The starting design is an 88-residue helical minibinder that lays its first two helices, and the loop between them, against the strands and loops of a bacterial MmcQ/YjbR family DNA-binding protein. All structures and binding effects described here are computed predictions, and none comes from a laboratory measurement.

Target sequence: MAHCPPELLDDLGDVLAEVRGWAGIREQKPGVFYVRGQPFFHFHLLKDGRRRGDIKGSRGWVSLDLPRPISATRRHALRRELRTHYREKWGGA

Starting binder sequence: MSREELLRELAREIAESFKMYVDNLDDEGEAIEYALDHVISLAEYYGLSLRELFRYLEEEIGRNYPGYRRAFERLKREFERYMRRLSR

Predicted structure:
Amino acid sequence: MAHCPPELLDDLGDVLAEVRGWAGIREQKPGVFYVRGQPFFHFHLLKDGRRRGDIKGSRGWVSLDLPRPISATRRHALRRELRTHYREKWGGA
Amino acid sequence: MSREELLRELAREIAESFKMYVDNLDDEGEAIEYALDHVISLAEYYGLSLRELFRYLEEEIGRNYPGYRRAFERLKREFERYMRRLSR
Repeated sequence: MAHCPPELLDDLGDVLAEVRGWAGIREQKPGVFYVRGQPFFHFHLLKDGRRRGDIKGSRGWVSLDLPRPISATRRHALRRELRTHYREKWGGA
Repeated sequence: MSREELLRELAREIAESFKMYVDNLDDEGEAIEYALDHVISLAEYYGLSLRELFRYLEEEIGRNYPGYRRAFERLKREFERYMRRLSR
């Protein structure tokens, strides 16, 4: 599995724009996000070309299959997972 | 939390993620890059010495992750290369 090139994320523009707007988010490089100095969200490309999203949760990394182009259903689910885990890291003081 | 407790906690976090990267990424060089970025990001966020945080990480790896020692030696070489760039 390898780092997902940024040009393969153009179907996720809405998701990336939302994350970029969250307090405490630092985009280390396109599609690679940190919060409170910790890795938070990034993408990998499997050998067969499938895209995987990885979100750092309170109990470890959560992996999501993110087919290209992403469906509306899968995109909505991704946003929910991101919001849940972000709130845990940022709001869970 | 004391500074020492913070450094130990952060070292545990870095080591845990390092193990995940090494176990799961086909390219060990990429795992090393993610781990180095993690050290740098935490040191910057908390205003910590890079060398001090890395020393705590080295202790954590030696104590709790002996099977990752070879990969960690490669990370250490990349860390030292990075530190040399900073001195320019």

On helix 1, binder Glu13 forms a salt bridge with target Lys56, and binder Met20 rests on target Trp61. The connecting loop meets the target's N-terminus. Helix 2 runs from target His3 to the stretch between target Tyr34 and Pro39. Each variant makes one swap in the baseline, meaning the best design so far, and swaps always name binder positions.

## Variant 1: p.Tyr34Asp

Binder Tyr34, on helix 2, hydrogen-bonds to target His3. Introducing p.Tyr34Asp raises predicted affinity, and the variant becomes the baseline. The aspartate forms a salt bridge with target Lys29, while binder Asn24 gains a hydrogen bond to target Arg52. A small acidic side chain plausibly suits this basic neighborhood, though the bridge itself need not be the cause.

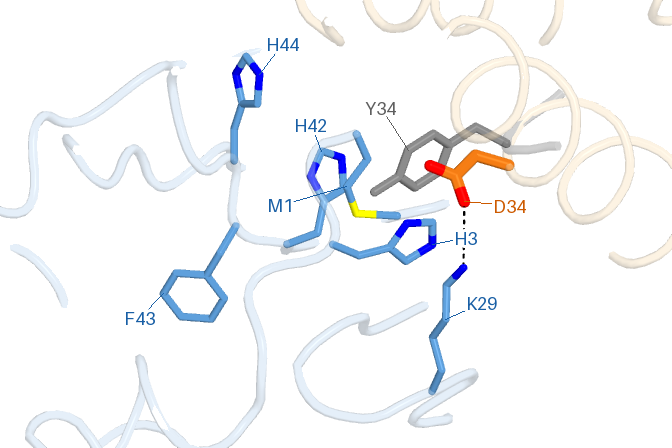
The p.Tyr34Asp site, with the old side chain in gray, the new one in orange, and target residues including His3 and Lys29 in blue. These views use one predicted model apiece and draw its polar contacts as dashes; the text follows the consensus of the predictions, so the two can differ.

## Variant 2: p.Ser17Asn

Binder Ser17, on helix 1, only grazes target Pro39 and Trp61. In terms of predicted binding, p.Ser17Asn puts the binder about on par with the baseline, and it is not kept. The asparagine lies against target Trp61 and hydrogen-bonds to it and to Lys56. Losses elsewhere, including the contacts gained in variant 1, may cancel that benefit.

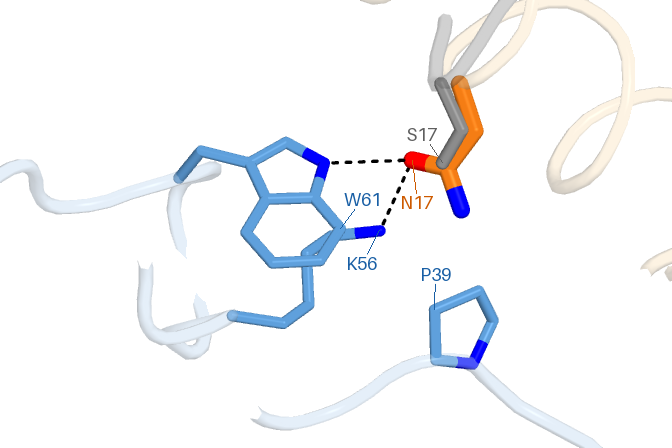
The p.Ser17Asn site with target Pro39, Lys56 and Trp61.

## Variant 3: p.Met20His

Binder Met20, on helix 1, sits against target Asp54 and Trp61. The prediction for p.Met20His is improved affinity, so this swap joins the baseline. Histidine keeps the same partners, and binder Asn24 gains a backbone-to-backbone hydrogen bond with target Met1, although binder Asp34 loses its bridge to target Lys29. A compact polar ring may fit well beside both a carboxylate and an aromatic side chain.

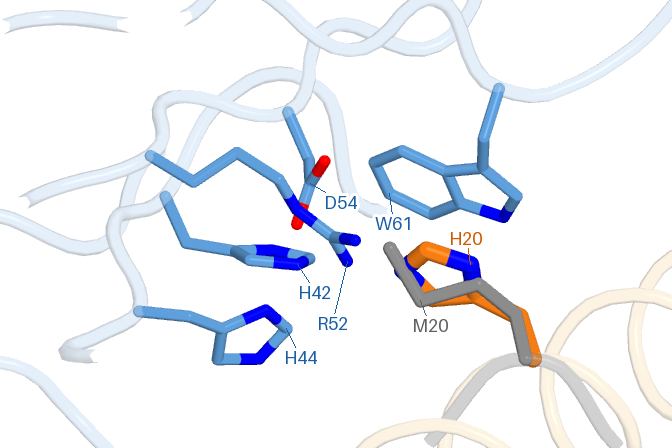
The p.Met20His site with target His42, His44, Arg52, Asp54 and Trp61.

## Variant 4: p.Glu13Arg

Binder Glu13, on helix 1, touches target Gln38 and pairs with target Lys56. Introducing p.Glu13Arg sharply lowers predicted affinity, and the baseline stands. Arginine still reaches target Gln38, but the salt bridge is gone, as is the backbone bond from binder Asn24 to target Met1. Replacing the lysine's negative partner with another positive charge is the likely problem.

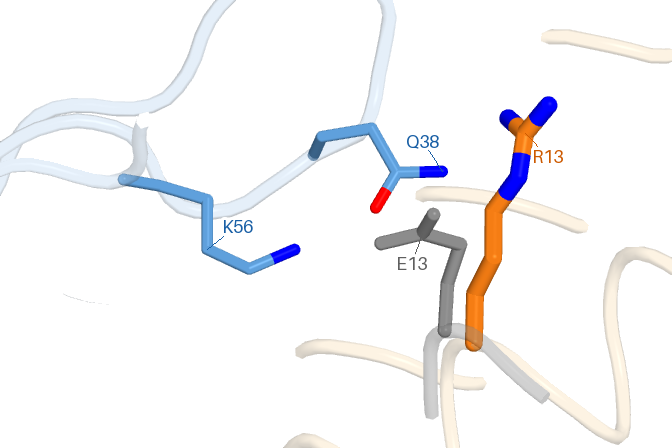
The p.Glu13Arg site with target Gln38 and Lys56.

## Variant 5: p.Tyr45Lys

Binder Tyr45, late in helix 2, covers target loop residues Arg36 and Gly37. For modelled binding, p.Tyr45Lys makes the binder far inferior to the baseline, and it is dropped. The resulting structure is too uncertain to assign the lysine any contacts. On chemical grounds, a flat ring probably suits this loop better than a flexible cation beside an arginine.

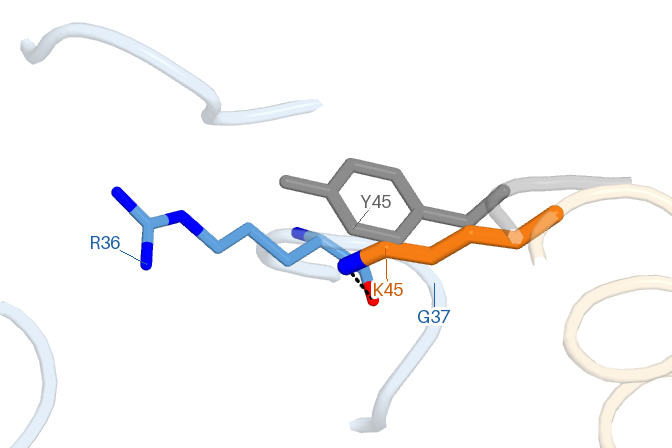
The p.Tyr45Lys site with target Arg36 and Gly37.

## Variant 6: p.His20Asn

Binder His20 rests on target Asp54 and Trp61. With p.His20Asn, expected affinity weakens greatly, so histidine stays. Asparagine only brushes target Trp61, and binder Asn24 loses its backbone bond to target Met1. Polarity alone seems insufficient here, perhaps because the smaller amide cannot fill the space the ring occupies.

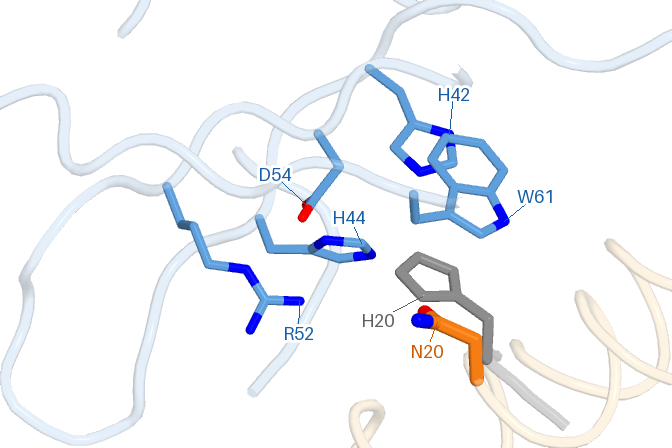
The p.His20Asn site with target residues including Asp54 and Trp61.

## Variant 7: p.Glu44Asp

Binder Glu44, on helix 2, bridges to target Arg26 in the starting design but has only marginal contact with it in the baseline. Introducing p.Glu44Asp keeps predicted affinity about the same, and the baseline is unchanged. Aspartate's contact is just as marginal, so shortening the side chain while keeping its charge probably disturbs little.

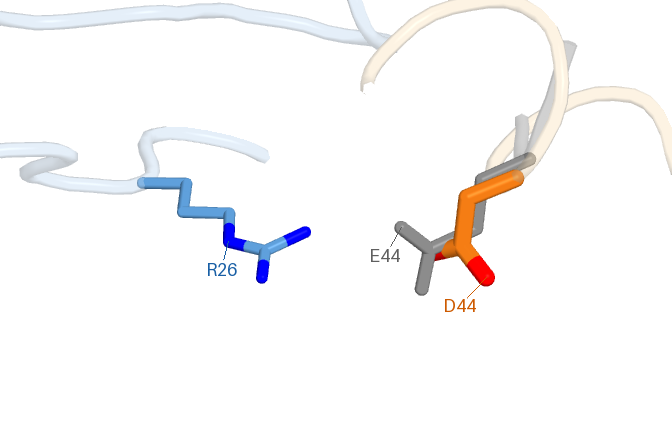
The p.Glu44Asp site with target Arg26.

## Variant 8: p.His38Gln

Binder His38, on helix 2, hydrogen-bonds to target Gln38 and leans on target Pro39. In terms of computed binding, p.His38Gln leaves the binder far behind the baseline, and it is discarded. Glutamine retains the proline contact but not the hydrogen bond. Although an amide can form such bonds, it apparently cannot reproduce the ring's shape and geometry here.

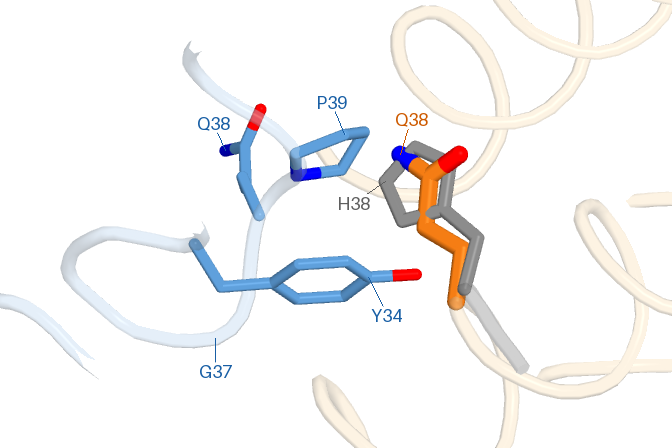
The p.His38Gln site with target Tyr34, Gly37, Gln38 and Pro39.

## Variant 9: p.Asp37Arg

Binder Asp37, on helix 2, forms a salt bridge with target Lys29. The p.Asp37Arg swap leaves predicted affinity roughly as is and is not adopted. Arginine brings a like charge close to that lysine, but also settles against target Gln28 and Tyr34. The added packing may offset the electrostatic cost, a compensation not seen with the charge reversal at binder position 13.

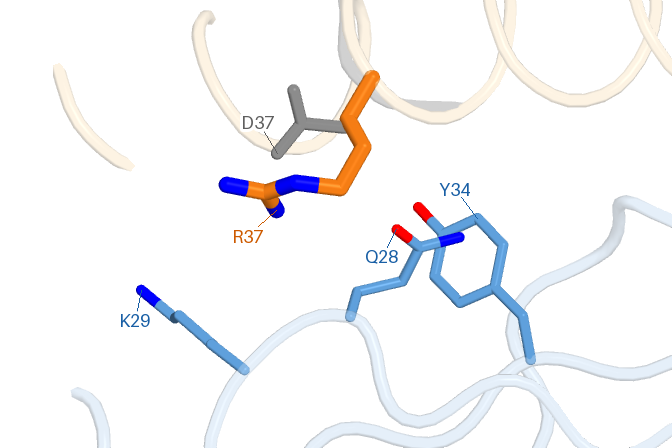
The p.Asp37Arg site with target Gln28, Lys29 and Tyr34.

## Variant 10: p.His38Met

The baseline retains binder His38, bonded to target Gln38 and touching target Pro39. Introducing p.His38Met lowers predicted affinity, so it is set aside. Methionine keeps the proline contact without the hydrogen bond, and binder Ser41 loses its packing against target Gly37. Neither flexible replacement matches the ring, though methionine may cost less than glutamine because it offers the proline a nonpolar surface.

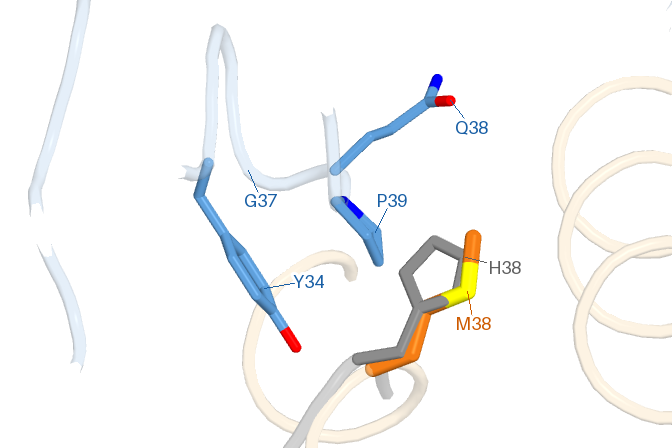
The p.His38Met site with target Tyr34, Gly37, Gln38 and Pro39.

## Variant 11: p.His20Phe

Binder His20 presents a polar ring to target Asp54 and Trp61. For predicted binding, p.His20Phe makes the binder inferior to the baseline, which stays in place. Phenylalanine keeps those partners, and binder Ser17 and Tyr21 now also press on target Trp61. However, binder Asn24 and Leu25 lose contacts with target Met1 and Ala2, respectively. The larger, nonpolar ring may shift helix 1 at the expense of its hold on the target's N-terminus.

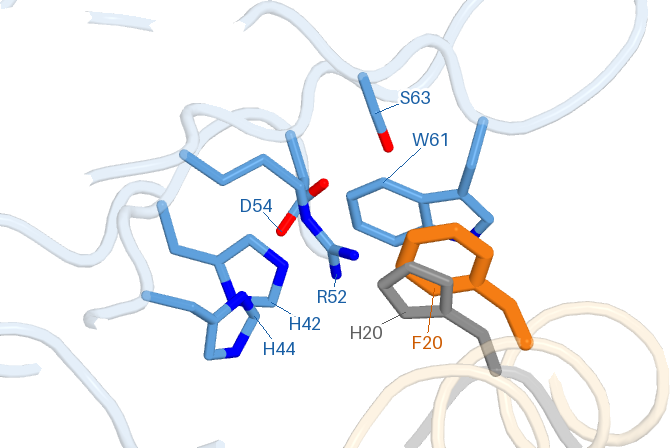
The p.His20Phe site with target residues including His42, Asp54 and Trp61.

## Variant 12: p.Leu42Met

Binder Leu42, on helix 2, lies over target Gly37 and Gln38. With p.Leu42Met, computed affinity is essentially unchanged, and leucine stays. Methionine covers the same residues, suggesting that either hydrophobic chain serves. Binder His38 trades its hydrogen bond to target Gln38 for one from its backbone to target Tyr34, so the bond to Gln38 may not be the whole reason histidine is preferred there.

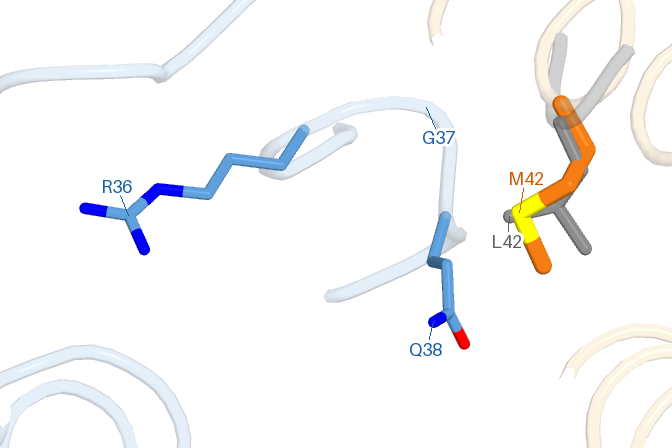
The p.Leu42Met site with target Arg36, Gly37 and Gln38.

## Variant 13: p.Tyr46Glu

Binder Tyr46, on helix 2, has no consistent contact with the target. Introducing p.Tyr46Glu raises predicted affinity, and the swap is carried forward. Glutamate makes no lasting contact either, but the backbone of binder His38 gains a hydrogen bond to target Tyr34, and that of binder Leu42 bonds to the backbone of target Gly37. The helix may seat itself differently, but the contacts do not explain how this swap would cause that.

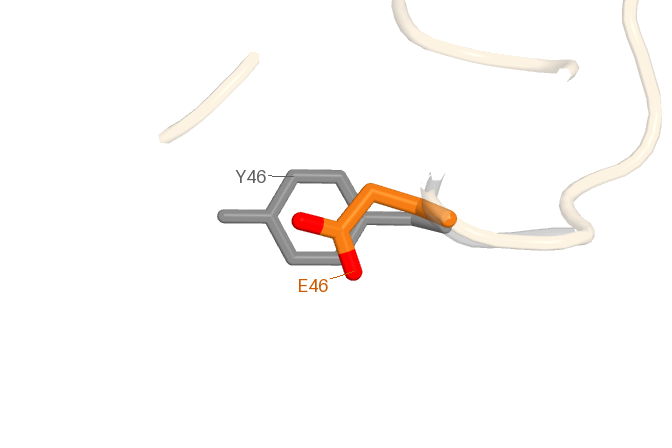
The p.Tyr46Glu site, with no target residue near enough to draw.

## Variant 14: p.Ser87Ala

Binder Ser87, on helix 4, lies away from the interface. In terms of expected binding, p.Ser87Ala leaves the binder level with the baseline, and it is not retained. Alanine also stays clear of the target, which probably explains the indifference.

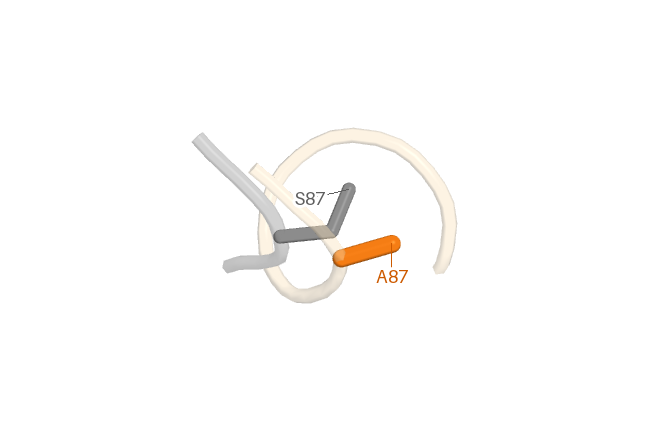
The p.Ser87Ala site, with no target residue near enough to draw.

## Variant 15: p.His20Phe

In the baseline that now carries Glu46, binder His20 hydrogen-bonds to target His42 as well as touching target Asp54 and Trp61. Here p.His20Phe greatly weakens predicted affinity and is rejected. As before, binder Ser17 and Tyr21 gain contact with target Trp61 while contacts at the target's N-terminus fall away. Phenylalanine also cannot make the bond to target His42, which may explain the larger penalty in this background.

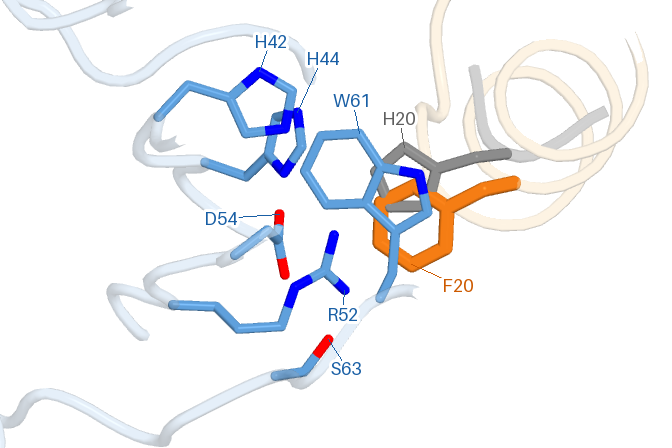
The p.His20Phe site with target residues including His42, Asp54 and Trp61.

## Variant 16: p.Tyr21Asn

Binder Tyr21, on helix 1, rests against target His42. Introducing p.Tyr21Asn steeply lowers predicted affinity, so tyrosine remains. Asparagine only skims target His42 and His44. Binder His20 loses its bond to target His42 and its packing against target Asp54, and binder Glu16 loses a salt bridge to target Lys56. The bulky ring probably helps position its neighbors along the helix.

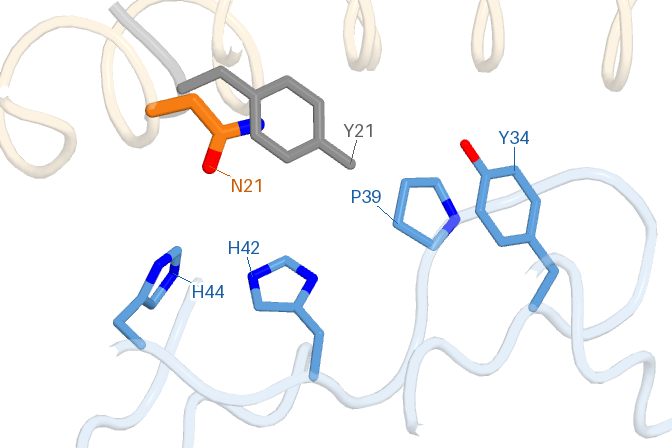
The p.Tyr21Asn site with target Tyr34, Pro39, His42 and His44.

## The resulting design

The best design is variant 13, which combines p.Tyr34Asp, p.Met20His and p.Tyr46Glu. It is predicted to bind far better than the starting design, and its interface is modelled with confidence.

Final binder sequence: MSREELLRELAREIAESFKHYVDNLDDEGEAIEDALDHVISLAEYEGLSLRELFRYLEEEIGRNYPGYRRAFERLKREFERYMRRLSR

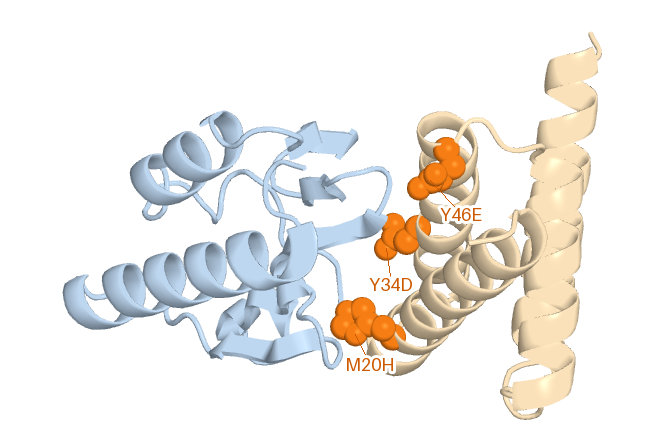
The whole final complex, with the target in pale blue, the binder in pale orange, and the side chains that differ from the start as orange spheres.

On binder helix 1, the predictions favor an acidic residue at position 13, which joins Glu16 in facing target Lys56. They prefer histidine at 20, among target His42, Asp54 and Trp61, over methionine, asparagine or phenylalanine, and they prefer tyrosine's large ring at 21. Binder residues 24 to 26 hold the target's N-terminus, although no swap tests them directly.

On binder helix 2, the predictions favor aspartate over tyrosine at 34, histidine at 38 against target Pro39, and tyrosine at 45 over target Arg36 and Gly37. Position 42 accepts hydrophobic leucine or methionine, and glutamate at 46 appears to help indirectly. Binder positions 17, 37, 44 and 87 tolerate the swaps tried. The changes predicted to harm binding, and so the ones to avoid, are a positive charge at binder position 13 or 45, a small amide at 20 or 21, a larger nonpolar ring at 20, and a flexible chain in place of the histidine at 38.